Scientist: The target is a DUF503 domain-containing protein from Proteinivorax: MRVLYLEMDFKIYQCESLKVKRNISNSLAEKLRNKFNVSVAQKHFPNQKNKFMLGICSVSINLQQLDKLRQRIVNYIDNSEHEIEVDAIHHEIL

The starting binder is a nanobody: EVQLVESGGGLVQAGGSLRLSCVASGIEFFDGMLAWYRQPPGNERDWVATIGNRIIDYADSVKGRFTVSRDNAKNTLYLQMNSLEPEDTATYYCWDFDRDIWGQGTLVTVSS

This is the structural model for those sequences.
């Protein structure tokens, strides 16, 4: 069994509201869970109103399926309607 | 019919540079997601870099040395490879996410 761990750091343009940040993070996390059937964790930073992180994971015996899933997730985020920037992406196949 | 054709591969000494191109026919490179992969001799195909509408991402092994870019006027995807190492020796392929199609590959050999 192999595990994809995908971590994405987000910055929201001109966001000064913790509520707006939380709503965007929650919306992305729920859509990812529903569309890709993945586990998603959210991380917020106390001193940064415009930044959050998502941790995403999935399990498979097929490495090509995990790579394809990762690319599908990246594409989905790339086409997101929110005014977000992806500051960093990291992944591991464990 | 849609085809992707890679070029620009060759033999280069360690520390050198190469620029790979991938030209699409039958489509335009538009606001879709494209990627570079490579297959080292005797090994599996590995992801190298992805370029989308707003996301550009690199494998850790090439970050800081490789740059992916595109030229919509020429319907071409590029990979600028600097500070090449022998471990970069592979056949390099371009990939169109939306159509799930690959080019034929271009061989890069980096000698020590």

With each chain numbered sequentially, where do they meet?

Colleague: Mainly along a target helix, from Asp67 to Asn79, and on neighboring strands. The binder's CDR2 sits around target Asp78, while CDR1, CDR3 and framework residues surround target Gln71. All structures and outcomes here are computed, not measured.

Scientist: What happens with the binder edits p.Asn53His, p.Asp57Gly and p.Phe97Trp?

Colleague: That mutant is far inferior to the starting sequence by the score, with no reliable pose. Originally, Asn53 hydrogen-bonds to target Asp78 and Asn79, Asp57 touches target Ile89, and Phe97 lies against target Gln71, Arg72 and Asn75. Tryptophan might crowd that patch, but the edits cannot be separated.

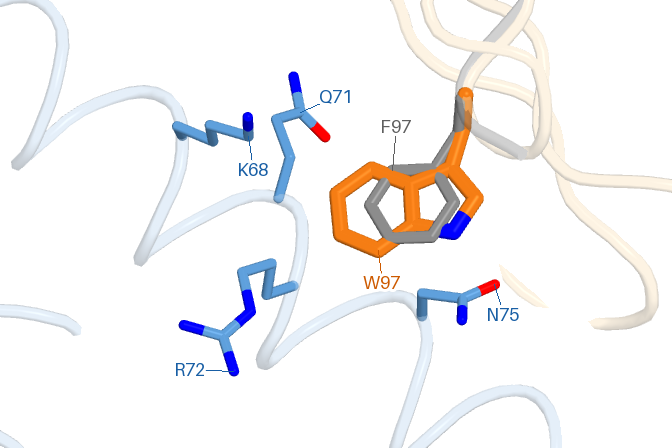
The edit p.Phe97Trp, overlaid on the earlier pose near Gln71, Arg72 and Asn75, with the old side chain gray, the new one orange and target residues blue. Dashes in these pictures mark polar contacts in a single prediction; the text goes by what most predictions agree on, which may be fewer bonds.

Scientist: How about p.Thr50Ala and p.Arg54Tyr in CDR2?

Colleague: By the score, it is much inferior, and its placement is uncertain. Alanine lacks the hydroxyl that bonds Thr50 to target Gln71. Tyrosine probably cannot reproduce Arg54's hydrogen bonds to the target backbone at Asp78, Ser80, His82 and Ile84.

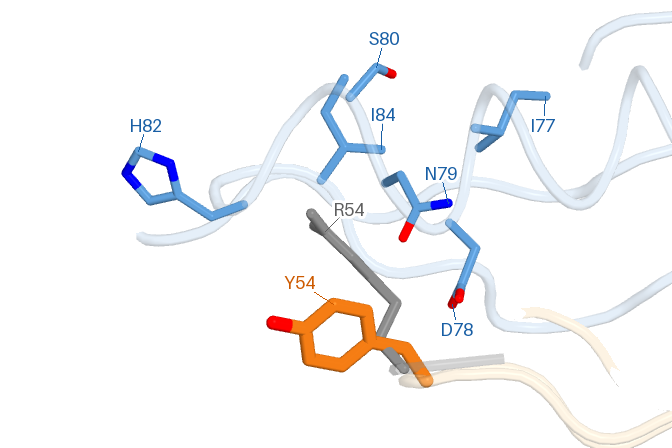
The edit p.Arg54Tyr beside target Asp78, Ser80, His82 and Ile84.

Scientist: And p.Asn53Lys with p.Asp57Ser?

Colleague: This mutant is superior by the score and becomes the parent sequence. Lys53 keeps the bonds to target Asp78 and Asn79, Ser57 gives up the contact with target Ile89, and Arg54 gains a bond to target Ile77's backbone. Both edits make the binder more positive, which may suit the acidic target Asp78.

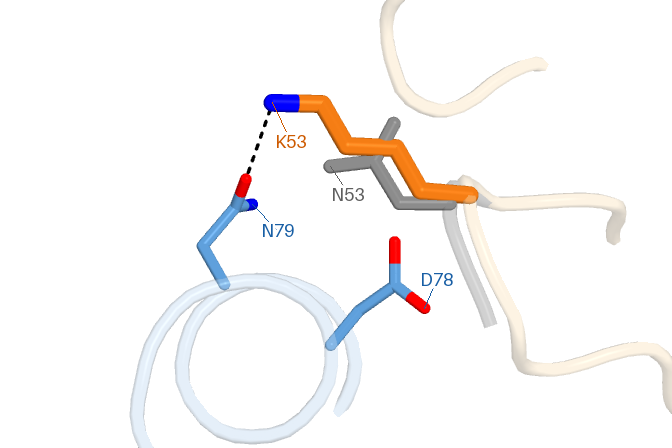
The edit p.Asn53Lys near target Asp78 and Asn79.

Scientist: What follows from p.Ala35Tyr, p.Ile55Gly and p.Asp98Ser?

Colleague: The score rates it far inferior to the parent sequence, and no dependable complex emerges. Ala35 only grazes target Gln71 and Asp98 has no lasting contact, but Ile55 nestles against target Val74, Ile77, Asp78 and Val86. Glycine would leave that largely hydrophobic patch uncovered, though tyrosine's bulk could also matter.

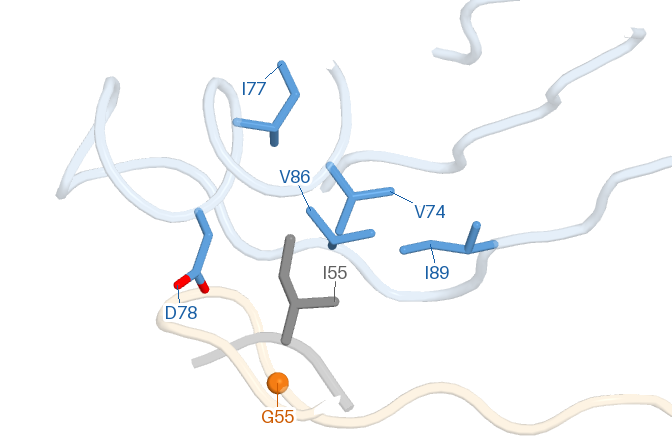
The edit p.Ile55Gly, overlaid on the earlier pose by target Val74, Ile77 and Val86.

Scientist: Suppose we combine p.Gly52Pro, p.Arg54Lys and p.Ile55Ala.

Colleague: The result is greatly inferior by the score, without a trustworthy pose. Gly52 just brushes target Asp78, to which positions 54 and 55 bond through their backbones. Proline could distort this loop, and alanine removes most of Ile55's packing surface. Lysine's own effect is hidden.

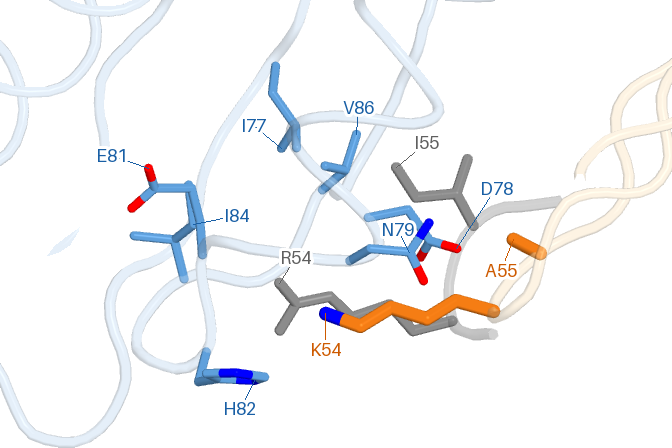
The edits p.Arg54Lys and p.Ile55Ala near target Ile77, Asp78 and Val86.

Scientist: What about p.Arg54Tyr, p.Phe97His and p.Asp100Ala?

Colleague: Far inferior by the score, with the docking unresolved. The edits put at risk Arg54's bonds to the target backbone and Phe97's packing on the helix, and alanine cannot replace Asp100's salt bridge to target Lys68.

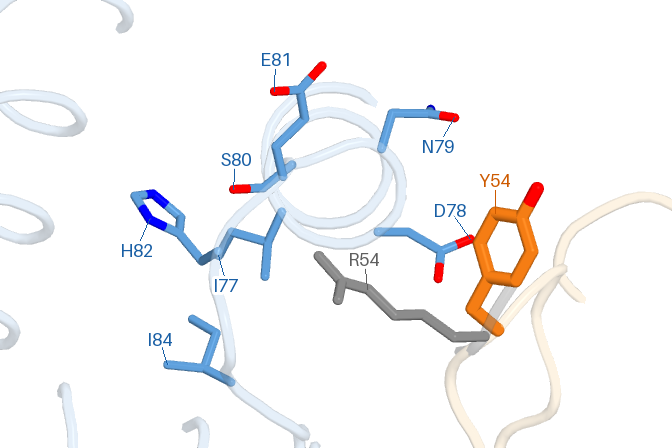
The edit p.Arg54Tyr by target Ile77, Asp78, His82 and Ile84.

Scientist: And p.Arg54Tyr alongside p.Ile55Thr and p.Trp95Arg?

Colleague: By the score it is heavily inferior, and no convincing pose appears. Besides replacing Arg54, it puts a smaller, polar residue where Ile55 meets target Val74 and Val86, and a charge where Trp95 rests on target Gln71. Any of these could be responsible.

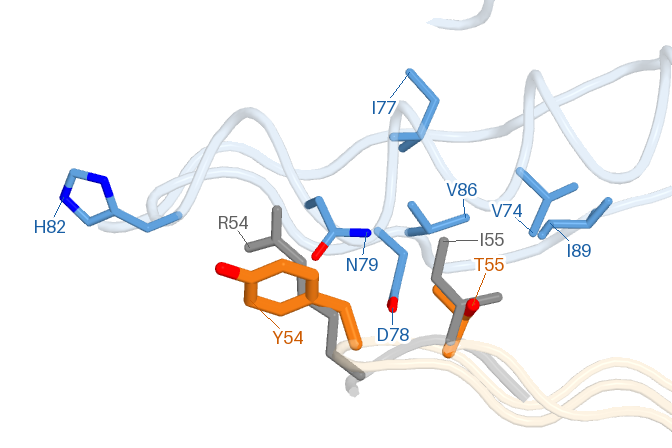
The edits p.Arg54Tyr and p.Ile55Thr, overlaid on the earlier pose near target Val74, Asp78 and Val86.

Scientist: How do p.Met33Glu and p.Lys53Arg fare?

Colleague: The mutant is far inferior by the score. In CDR1, Met33 packs against target Gln71, Val74 and Asn75; Glu33 keeps only Asn75 and brings a negative charge near target Asp78, suggesting repulsion. Arg53 bonds to target Asp78's backbone instead of Asn79. Arg54 gains a salt bridge to target Asp78, but Ile55 loses target Ile77.

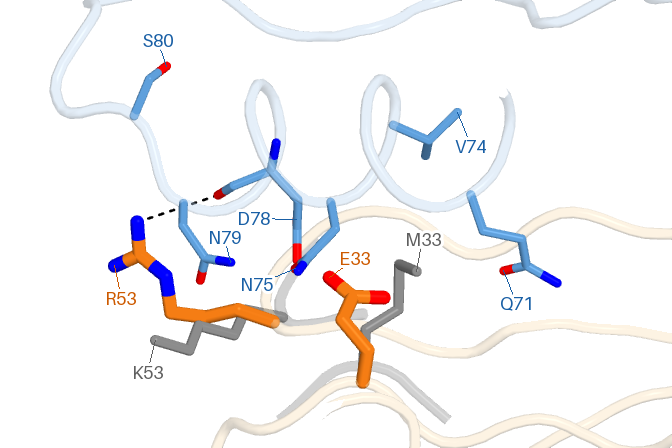
The edits p.Met33Glu and p.Lys53Arg near target Val74, Asn75, Asp78 and Asn79.

Scientist: What do p.Thr50Ile and p.Ile55Val do?

Colleague: They make it much inferior by the score, leaving its position in doubt. Isoleucine cannot supply Thr50's hydrogen bond to target Gln71, and valine, one carbon smaller than Ile55, may cover target Ile77 and Val86 less well.

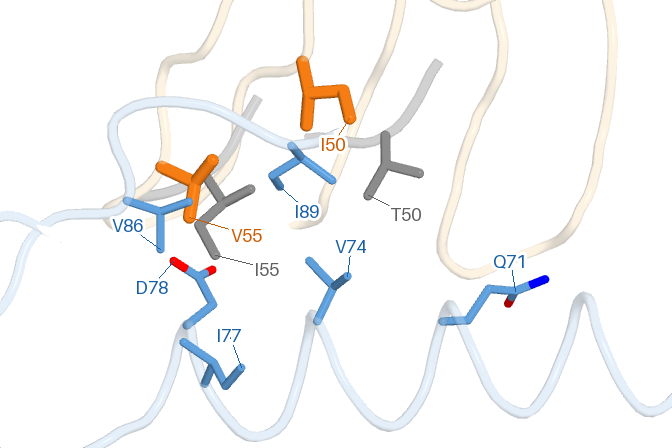
The edits p.Ile55Val and p.Thr50Ile by target Gln71, Val74, Ile77 and Val86.

Scientist: Take p.Ala35Leu, p.Gly52His and p.Lys53Gly.

Colleague: That combination is far inferior by the score and has no credible pose. Two tiny residues, close to target Gln71 and Asp78 respectively, become bulky and may not fit. Glycine at 53 could also loosen the loop that bonds to target Asp78 and Asn79.

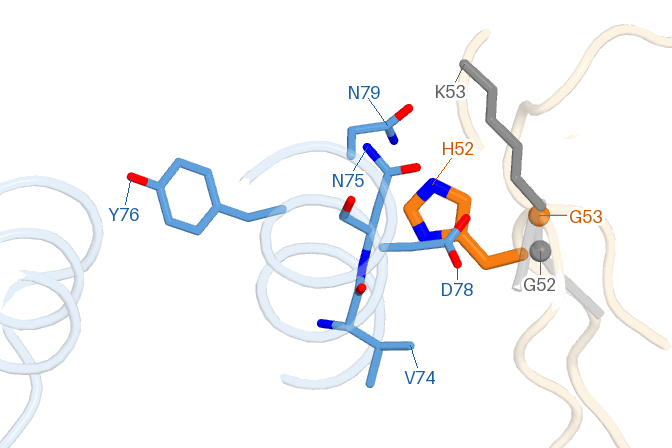
The edits p.Lys53Gly and p.Gly52His, overlaid on the earlier pose near target Asp78 and Asn79.

Scientist: What comes of p.Met33Leu, p.Gly52Ala and p.Arg54Lys?

Colleague: The score finds this mutant superior, so it is now the parent sequence. Ala52 packs against target Asp78, which glycine hardly reached. Leu33 keeps target Val74 and Asn75 but drops Gln71. Lys54 holds target Asp78 while giving up arginine's other backbone bonds, and Lys53 loses target Asn79. Arginine's wider network is evidently dispensable here; a snugger fit may compensate, though no single edit can be credited.

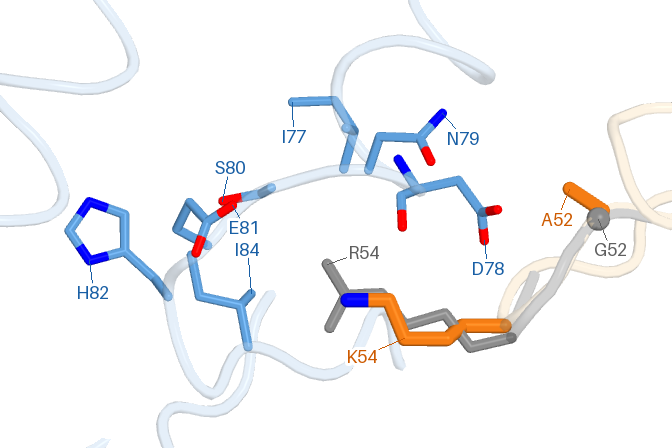
The edits p.Arg54Lys and p.Gly52Ala around target Ile77, Asp78 and His82.

Scientist: And p.Thr50His, p.Ile55Glu and p.Asp100Tyr?

Colleague: By the score, that is far inferior to the parent sequence, with no settled pose. Glutamate brings charge to Ile55's hydrophobic patch, next to target Asp78. Histidine may not preserve Thr50's bond to target Gln71, and tyrosine cannot form the salt bridge to target Lys68.

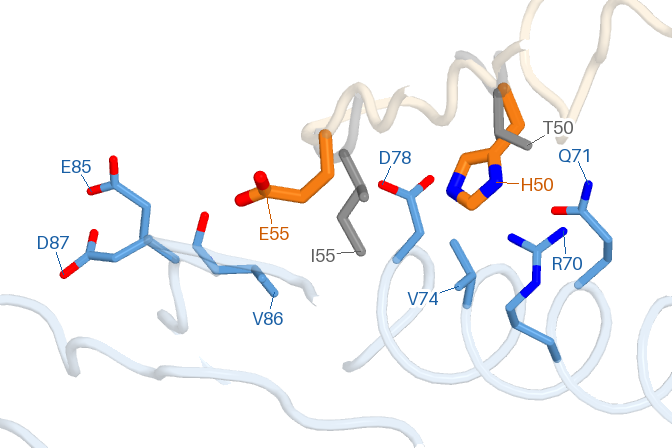
The edits p.Ile55Glu and p.Thr50His, overlaid on the earlier pose by target Gln71, Val74, Asp78 and Val86.

Scientist: In CDR3, what about p.Phe97Thr and p.Asp100Leu?

Colleague: The pair is greatly inferior by the score, and the complex is uncertain. Threonine offers less surface than Phe97's ring to target Gln71, Arg72 and Asn75, while leucine removes the charge that pairs with target Lys68.

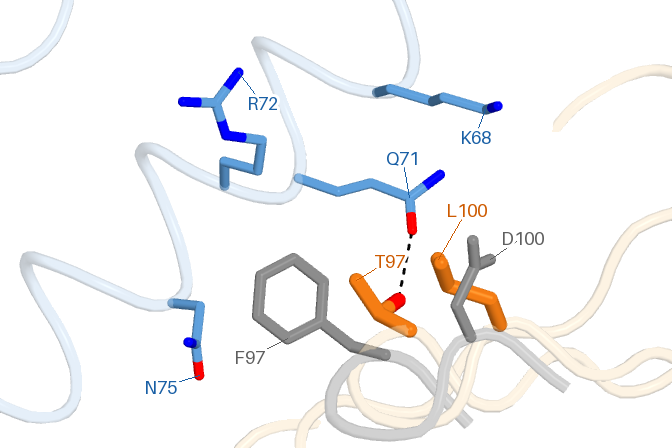
The edits p.Phe97Thr and p.Asp100Leu facing target Lys68, Gln71, Arg72 and Asn75.

Scientist: And p.Phe97Trp with p.Asp100Tyr?

Colleague: It too is far inferior by the score, lacking a reliable pose. Position 97 stays aromatic but grows, and the acid facing target Lys68 again disappears. Crowding and the missing salt bridge are both plausible causes.

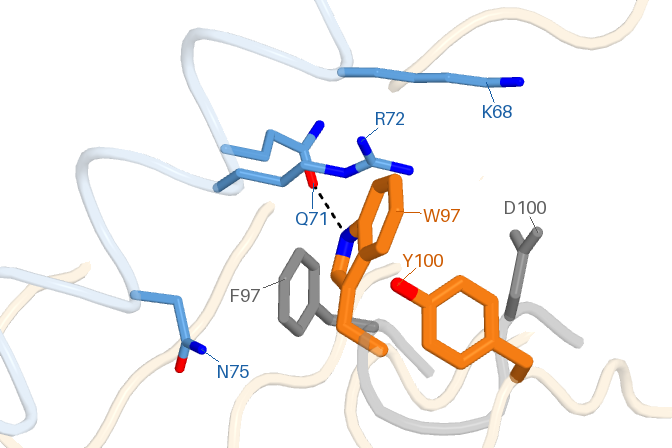
The edits p.Phe97Trp and p.Asp100Tyr near target Lys68, Gln71, Arg72 and Asn75.

Scientist: How does p.Trp95Tyr with p.Asp100Glu compare?

Colleague: It is inferior by the score. Tyr95 packs on target Lys68 rather than Gln71, and Glu100 pairs with target Arg72 rather than Lys68. Phe97 gains target Lys68, and framework Trp47 gains target Gln71 but loses His91. Meanwhile, Leu33 loses target Val74 and Ile55 loses target Ile77. The binder appears to shift, at the expense of hydrophobic packing.

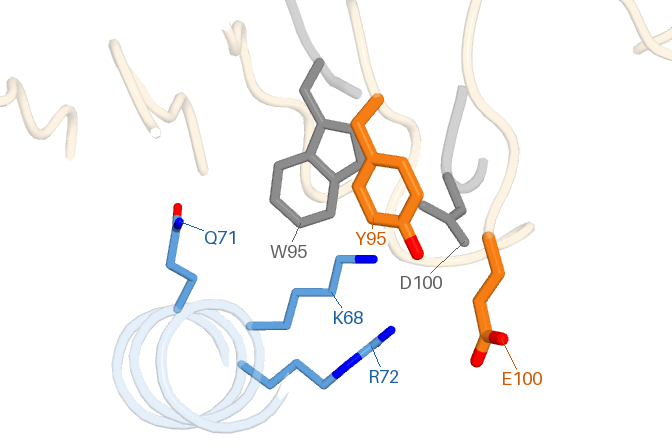
The edits p.Trp95Tyr and p.Asp100Glu beside target Lys68, Gln71 and Arg72.

Scientist: What about p.Leu33Tyr and p.Thr50Ser?

Colleague: The score marks this mutant as far inferior. Tyr33 retains leucine's packing on target Val74 and Asn75 and adds packing and a hydrogen bond to target Gln71. Ser50 keeps threonine's bond to that same residue. These contacts do not explain the drop.

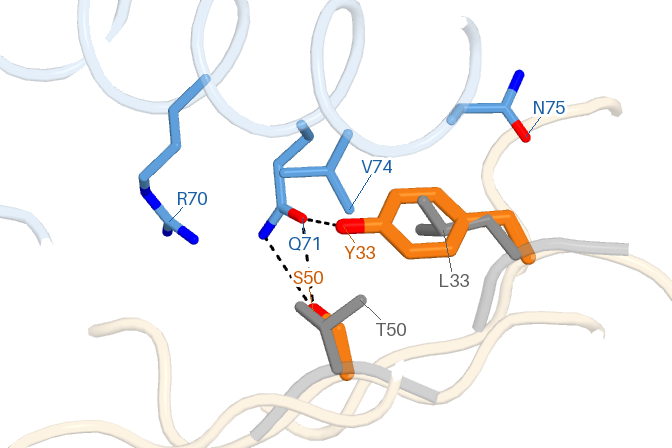
The edits p.Leu33Tyr and p.Thr50Ser near target Gln71, Val74 and Asn75.

Scientist: And p.Leu33Tyr with p.Lys54His?

Colleague: Inferior by the score. Tyr33 again adds contacts with target Gln71, now including its backbone. His54 keeps its own backbone bond to target Asp78 but loses lysine's packing and second bond there, and Ile55 loses target Ile77. A looser CDR2 fit may outweigh the additions.

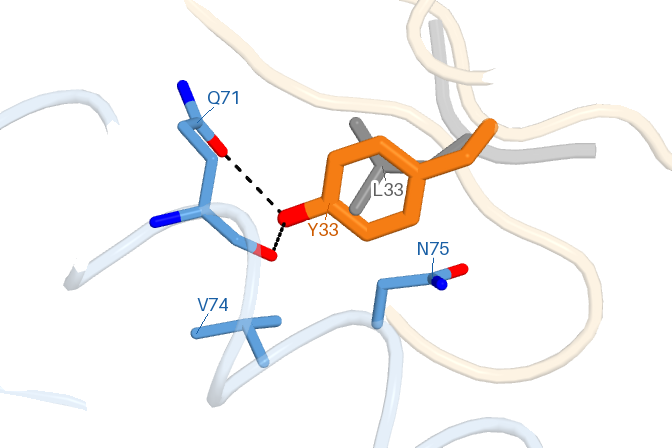
The edit p.Leu33Tyr against target Gln71, Val74 and Asn75.

Scientist: Which design comes out best overall?

Colleague: The parent sequence carrying p.Met33Leu, p.Gly52Ala, p.Asn53Lys, p.Arg54Lys and p.Asp57Ser. It is far superior to the start by the score, with a confidently predicted interface: EVQLVESGGGLVQAGGSLRLSCVASGIEFFDGLLAWYRQPPGNERDWVATIAKKIISYADSVKGRFTVSRDNAKNTLYLQMNSLEPEDTATYYCWDFDRDIWGQGTLVTVSS

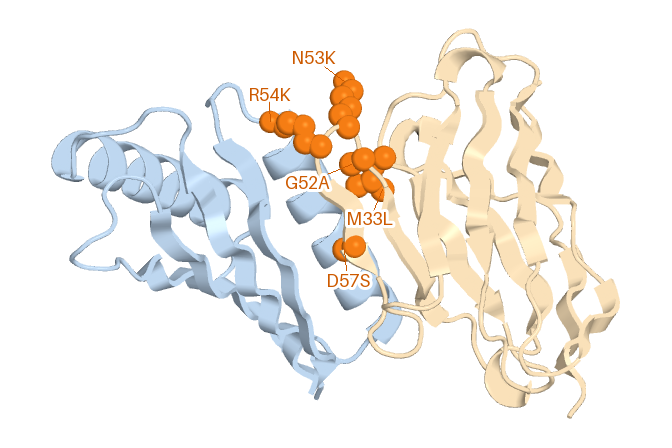
The whole final complex, with the target pale blue, the binder pale orange and side chains that differ from the start as orange spheres.

Scientist: So what does this target want from a binder?

Colleague: The predictions favor a CDR2 fitted around target Asp78: small Ala52, positively charged Lys53 and Lys54, and backbone hydrogen bonds from positions 53 to 55. They also favor aliphatic side chains, with Ile55 on target Val74, Ile77 and Val86, and Leu33 on target Val74 and Asn75.

Around target Gln71, they retain hydrogen bonds from Thr50 and Tyr37 and aromatic packing from Trp95 and Phe97. Tyr37 also holds target Asp67, Trp47 covers target Arg70 and His91, and acidic Asp100 pairs with target Lys68.

The predictions disfavor new acids near target Asp78, bulk at binder positions 35 and 52, tyrosine at 33, rings at 54, and replacements for Thr50, Ile55, Phe97 or Asp100. Since every mutant combines edits, these preferences remain inferences.